# Side-chain replacements in a minibinder against a Chloroflexota cupin

A binder for this site on the cupin domain-containing protein from a Chloroflexota bacterium had to meet several kinds of chemistry at once: strands bearing aromatic side chains, loops rich in histidine, and a helix presenting both positive and negative charge. Covering such a surface shields nonpolar groups from water, but leaves buried polar groups in need of new partners.

Target sequence: MSGSVEQRLRAEAEHCYQWSNGPGAEYAVHTHPYRKILYVERGGITFTPTAGAAIVMRAGDRVDLPANTPHGAVVGSDGVVCWEGRAKAAEP

Starting 68-residue minibinder: NPPPDDVEVELEKLAGGGVALNVYFPGLSLATDFRAEDFDSEKEMREFAEEMIRHVKENPDNPQSFPG

This is the structural model for those sequences.
Amino acid sequence: MSGSVEQRLRAEAEHCYQWSNGPGAEYAVHTHPYRKILYVERGGITFTPTAGAAIVMRAGDRVDLPANTPHGAVVGSDGVVCWEGRAKAAEP
Amino acid sequence: NPPPDDVEVELEKLAGGGVALNVYFPGLSLATDFRAEDFDSEKEMREFAEEMIRHVKENPDNPQSFPG
């Protein structure tokens, strides 16, 4: 259990929010037009980019998904609680 | 005739004086919690949440793609 993933996220992302989903939930392949930062607060989720290796995530883990990266996901057997946001536009 | 509306929205005042907006899609088992402190204003938080709700409704083949 990571007690400060939301604070870590707020340091590097905007429009931060928490979400949760139940065991075995599946996300079909899609893209985002923005760079996404996501932390797992509790449980687990596996991101399945169409190119490259699956990203198995557990509590405290972080992923940085570049804009327009096609991926799906499967929520673990214990469900998942995540904090995510859009990477800050302060980059040059 | 309005379309099926499978979303629940609640505005919650937090113990520290902040405001949260809780959005739940029971058909997707998807819950999201927005907090005004994470946005430039409470108005921007509500607009962002409305954008997410609109995305889910406009993408019936992949409604969960907003948070994923």

Each step made one or two replacements in the running best and was compared with it. All structures were modelled, and the effects on binding were estimated from them without experimental testing.

## The binder's tail and the region around its third strand

The first step changed binder serine 65 to aspartate. The serine, in the C-terminal tail, rested against target His30 and hydrogen-bonded to it through the backbone. Computed binding went down sharply. No reliable bound arrangement emerged, so the cause was uncertain, although the added charge or bulk may have been poorly tolerated.

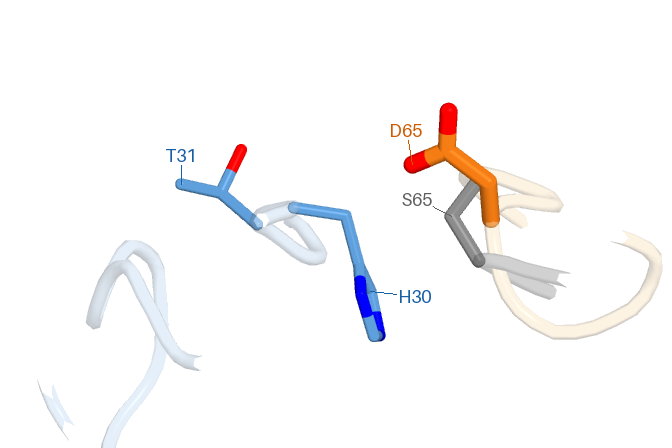
Binder serine 65 to aspartate, with the old side chain in gray, the new one in orange, and target His30 and Thr31 in blue. The close-ups each come from a single predicted structure, whose polar contacts are dashed; the description keeps to bonds found in a majority of the models.

The next step combined phenylalanine 39 to leucine with glutamate 51 to tryptophan. The loop phenylalanine lay against target His15, while the helical glutamate had no lasting contact. Predicted binding was much weaker. The binder could not be placed with confidence, and neither replacement could be blamed individually.

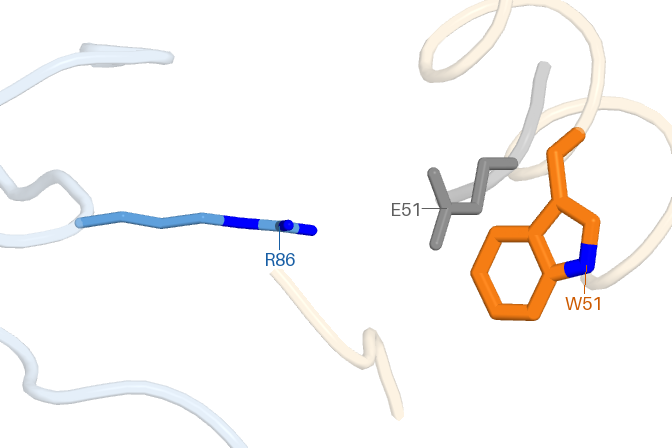
Binder glutamate 51 to tryptophan, shown with target Arg86.

Serine 29 to arginine was then paired with phenylalanine 39 to methionine. The serine, in the binder's third strand, only grazed target Ser20, Asn21 and Gly22, and the phenylalanine contacted target His15. The pair was expected to hurt considerably, and the complex was again poorly defined. Both steps that removed Phe39 fared badly, which suggested a role for its ring without isolating it.

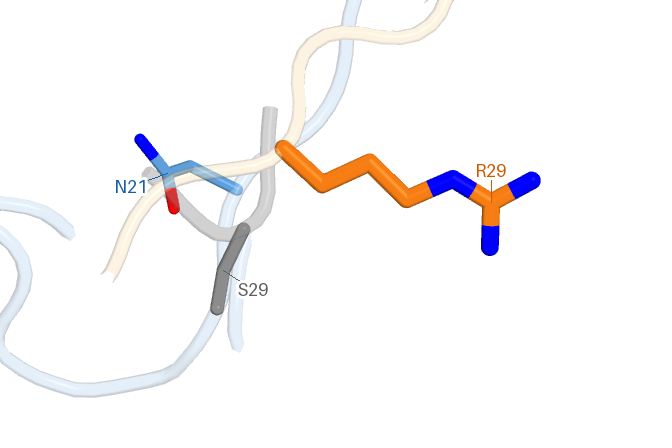
Binder serine 29 to arginine, shown with target Asn21.

Back in the tail, a change of proline 67 to isoleucine replaced a residue that sat against target Trp19. The modelled interaction got much stronger, and this design became the running best. Isoleucine reached both Tyr17 and Trp19 of the target, probably because its branched hydrocarbon side chain covered the aromatic surface better than the compact proline ring. The gain came even though binder Thr32 lost contact with target Tyr17, and binder Phe48 with target His15 and Arg86.

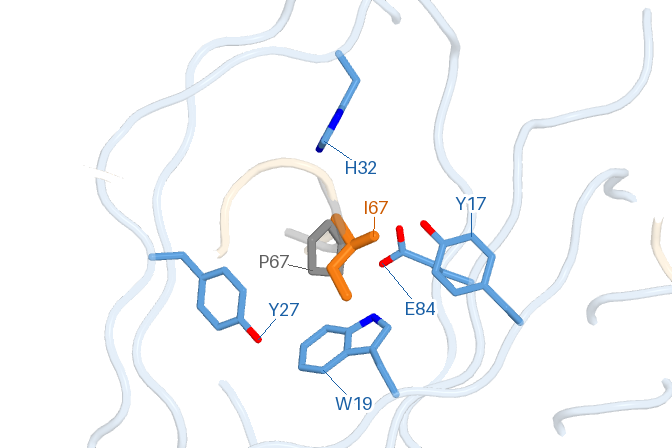
Binder proline 67 to isoleucine, shown with target Tyr17, Trp19 and Tyr27.

Arginine 35 to histidine was tried together with serine 65 to histidine. The strand arginine lay near the like charge of target Arg10, and the serine touched target His30. Computed binding fell steeply, leaving no dependable model of the contacts. Crowding at position 65 was a possible cause, but could not be separated from the loss of arginine.

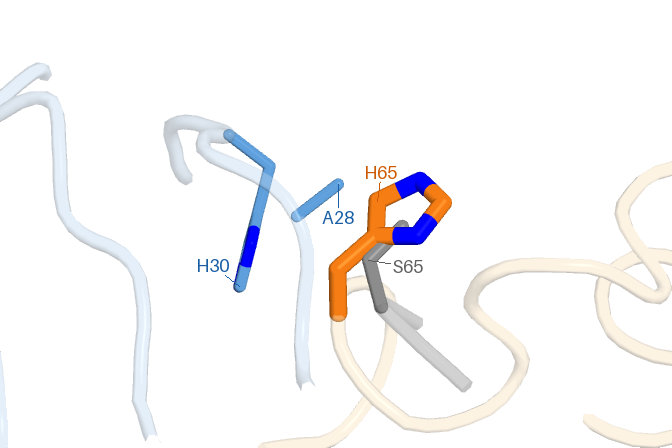
Binder serine 65 to histidine, shown with target Ala28 and His30.

The following step changed alanine 31 to glycine and isoleucine 67 to leucine. The alanine's backbone paired with that of target Ser20, while the isoleucine covered target Tyr17 and Trp19. Predicted binding was far weaker. Leucine kept those aromatic contacts, but glycine lost the Ser20 hydrogen bond, and binder Asn62 lost its bond to target Val29. Flexible glycine may have loosened the strand, although leucine's different shape could also have contributed.

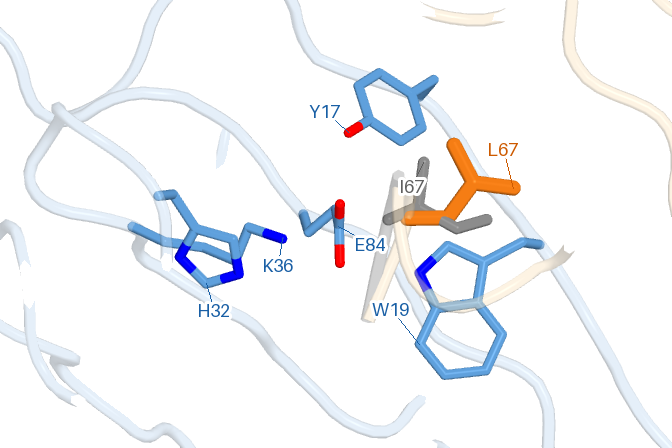
Binder isoleucine 67 to leucine, shown with target Tyr17, Trp19 and His32.

## Polar contacts around the paired strands

Aspartate 38 to proline came with glutamate 44 to lysine. The loop aspartate formed a salt bridge with target Arg10, made a backbone hydrogen bond to target His15 and touched Cys16; the helical glutamate only brushed His15. The modelled interaction got much weaker, with no trustworthy placement of the binder. Proline lacks both a charge and a backbone NH, which offered a plausible explanation, though the lysine was not tested alone.

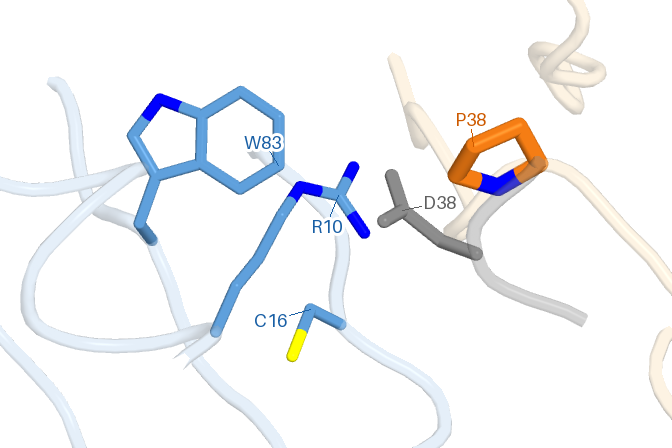
Binder aspartate 38 to proline, shown with target Arg10, Cys16 and Trp83.

Glutamine 64 to phenylalanine altered a tail residue that hydrogen-bonded to target Asn21 and the Glu26 backbone while leaning on Tyr27. Computed binding was essentially unchanged, so the glutamine stayed. The new ring lay against target Asn21, Ala25 and Tyr27, and binder Asn62 lost its bond to target Val29. Added surface contact may have roughly offset the lost hydrogen bonds.

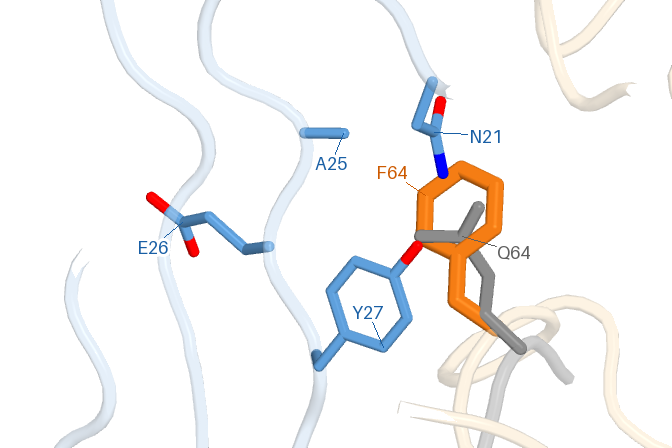
Binder glutamine 64 to phenylalanine, shown with target Asn21, Ala25, Glu26 and Tyr27.

Serine 65 to glutamine revisited the binder residue resting on target His30. This replacement was expected to hurt substantially. Glutamine kept that contact and added a backbone hydrogen bond to His30, but binder Asn62 and Gly68 lost their bonds to target Ala28 and His32, respectively. The longer side chain may have displaced the tail, a cost that restored packing by binder Thr32 and Phe48 did not repay.

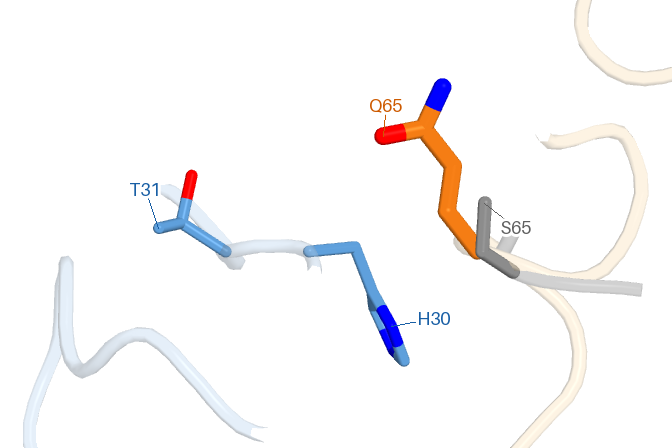
Binder serine 65 to glutamine, shown with target His30 and Thr31.

In the third strand, serine 29 to aspartate was combined with aspartate 33 to arginine. The serine skimmed target residues 20 to 22, and Asp33 paired with the backbone of target Gln18. Computed binding went up, and both replacements were carried forward. Arg33 kept the pairing, while Asp29 hydrogen-bonded to target Asn21 and Gly22. Binder Leu28 and Leu30 also engaged Asn21 and Ile67 reached target Tyr27, although binder Gln64 lost its Glu26 bond. Either a better-seated strand or the altered charge at position 33 could have accounted for the gain.

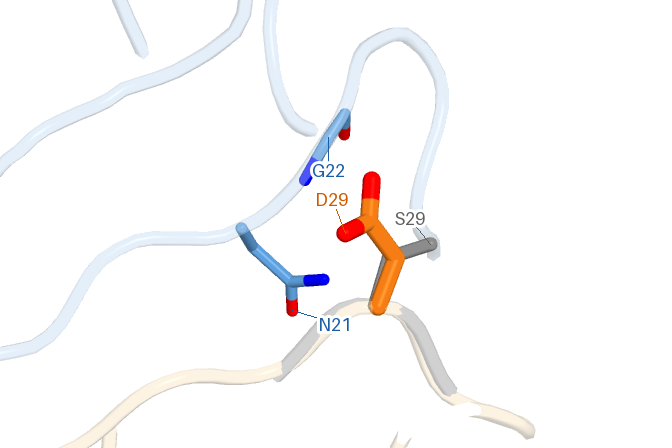
Binder serine 29 to aspartate, shown with target Asn21 and Gly22.

Next came aspartate 38 to asparagine with isoleucine 67 to valine. The aspartate formed a salt bridge with target Arg10 and touched Cys16; the isoleucine contacted target Tyr17, Trp19 and Tyr27, with a backbone bond to His30. Predicted binding was stronger, making this the running best. Asn38 hydrogen-bonded to target Glu6, Arg10 and the Cys16 backbone. Valine kept the aromatic contacts without the His30 bond, and binder Phe66 engaged target Tyr17 and Lys36. An amide, being both donor and acceptor, may suit neighbouring opposite charges, but the shares of the two replacements were unresolved.

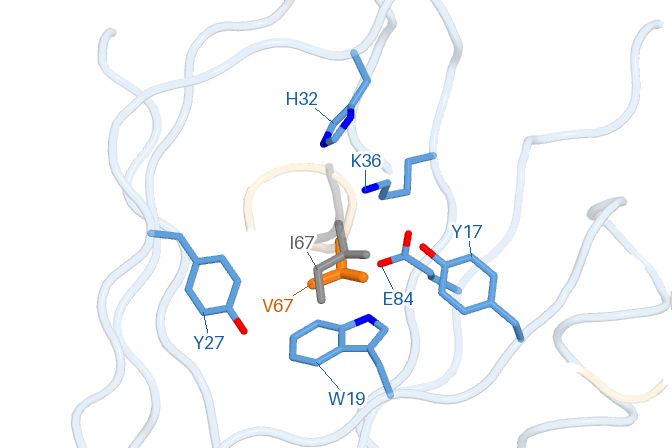
Binder isoleucine 67 to valine, shown with target Tyr17, Trp19 and Tyr27.

## The ends of the tail and the strand edge

Asparagine 62 to aspartate changed a binder loop residue that touched target Ala28 and hydrogen-bonded to its backbone. The modelled interaction stayed about level, and the running best was retained. Aspartate made only glancing contact with target residues 28 to 30, while binder Glu44 settled against target His15. The Ala28 bond therefore appeared dispensable or easily compensated.

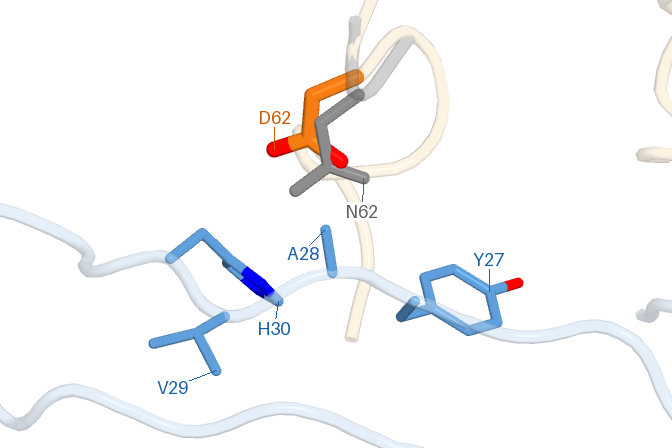
Binder asparagine 62 to aspartate, shown with target Ala28, Val29 and His30.

Aspartate 29 to leucine was then joined with asparagine 62 to tryptophan. The aspartate's backbone bonded to target Asn21, and the asparagine bonded to target Ala28. Computed binding went down. Tryptophan still touched Ala28, but binder residues 28 and 29 lost their bonds to Asn21, and binder Phe66 withdrew from target Tyr17 and Lys36. Loosening of both strand and tail was a likely cause, attributable to neither replacement alone.

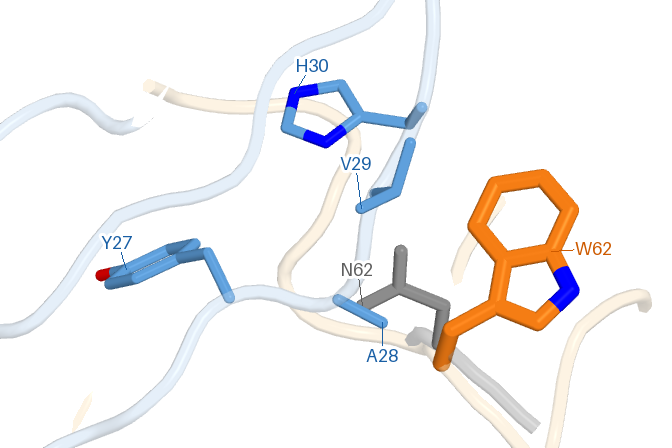
Binder asparagine 62 to tryptophan, shown with target Tyr27, Ala28, Val29 and His30.

Leucine 28 to lysine and alanine 31 to leucine affected binder residues whose backbones bonded to target Asn21 and Ser20, respectively. Together they were expected to hurt greatly. Leu31 preserved the Ser20 pairing, but Lys28 made no persistent contact, binder Asp29 lost its Asn21 bond, and binder Phe66 left target Tyr17. New contacts by binder Leu30 and Thr32 suggested that the strand had shifted, perhaps to accommodate the added bulk or charge.

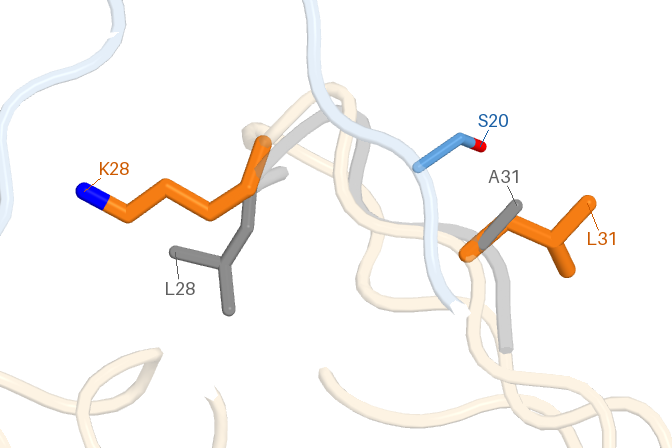
Binder alanine 31 to leucine and leucine 28 to lysine, shown with target Ser20.

Aspartate 29 to serine accompanied arginine 33 to serine. The old residues used their backbones to bond to target Asn21 and Gln18, respectively. Predicted binding hardly moved, and neither replacement was kept. Ser29 lost the Asn21 bond, Ser33 maintained the pairing, and binder Arg35 met target Trp83. The earlier gain at these positions may thus have owed something to removing Asp33, although the surrounding sequence had since changed.

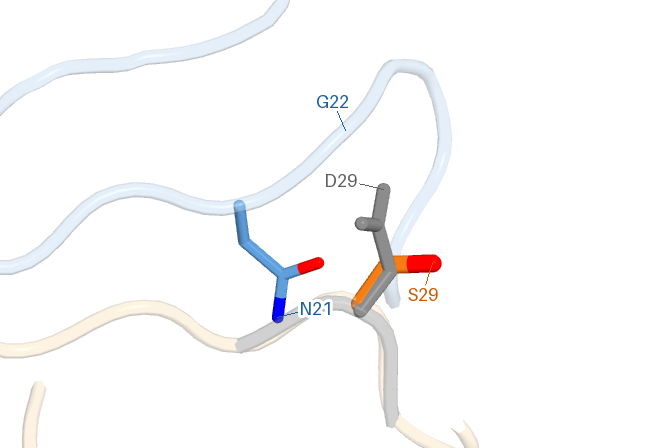
Binder aspartate 29 to serine, shown with target Asn21 and Gly22.

Arginine 33 to asparagine was coupled with glycine 68 to tryptophan. The arginine paired with target Gln18, and the terminal glycine's backbone hydrogen-bonded to target His30, His32, Lys36, His71 and Glu84. The modelled interaction got weaker. Asn33 kept the pairing, and tryptophan lost the His30 bond but reached a largely nonpolar pocket that included target Trp19, Tyr27, Leu38, Phe47 and Met57. These more extensive contacts did not explain the decline.

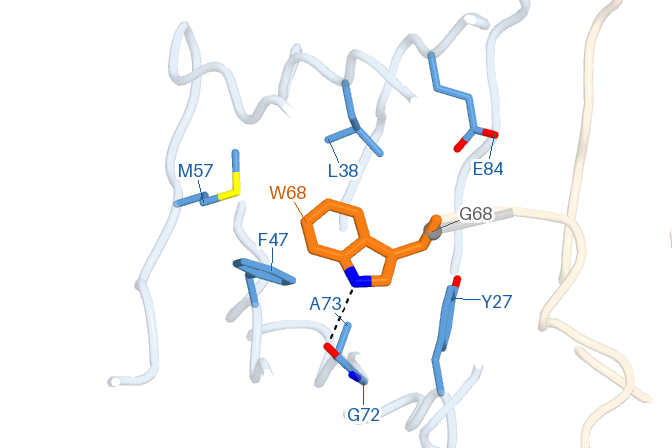
Binder glycine 68 to tryptophan, shown with target Tyr27, Leu38, Phe47 and Met57.

## The interface as a whole

The best design overall carried serine 29 to aspartate, aspartate 33 to arginine, aspartate 38 to asparagine and proline 67 to valine. Its predicted binding was far stronger than that of the starting design, and its interface was modelled with confidence.

Final sequence: NPPPDDVEVELEKLAGGGVALNVYFPGLDLATRFRAENFDSEKEMREFAEEMIRHVKENPDNPQSFVG

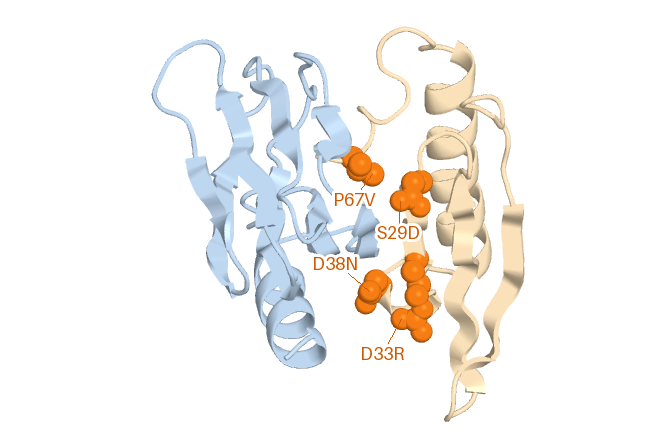
The final complex, with the target in pale blue, the binder in pale orange, and side chains that differ from the start as orange spheres.

The predictions favored a binder strand paired through residues 31 and 33 with the backbone of target Ser20 and Gln18. Alanine was the preferred residue at 31, while Asp29 and Arg33 could jointly give way to serine. Beyond the strand, the best design placed a neutral amide at 38 against target Glu6 and Arg10, and kept phenylalanines 34, 39 and 48 around target His15 and Tyr17.

In the tail, the clearest computed preferences were for a beta-branched hydrophobic residue at 67, against target Tyr17, Trp19 and Tyr27, and a small serine at 65 beside target His30. A terminal glycine presented its backbone to the target's histidine-rich polar cluster, while position 62 tolerated aspartate and 64 tolerated phenylalanine. The predictions argued against larger side chains at 65. Less firmly, because the replacements came in pairs, they also disfavored glycine or leucine at 31, lysine at 28, proline at 38, loss of Phe39 and tryptophan at 68.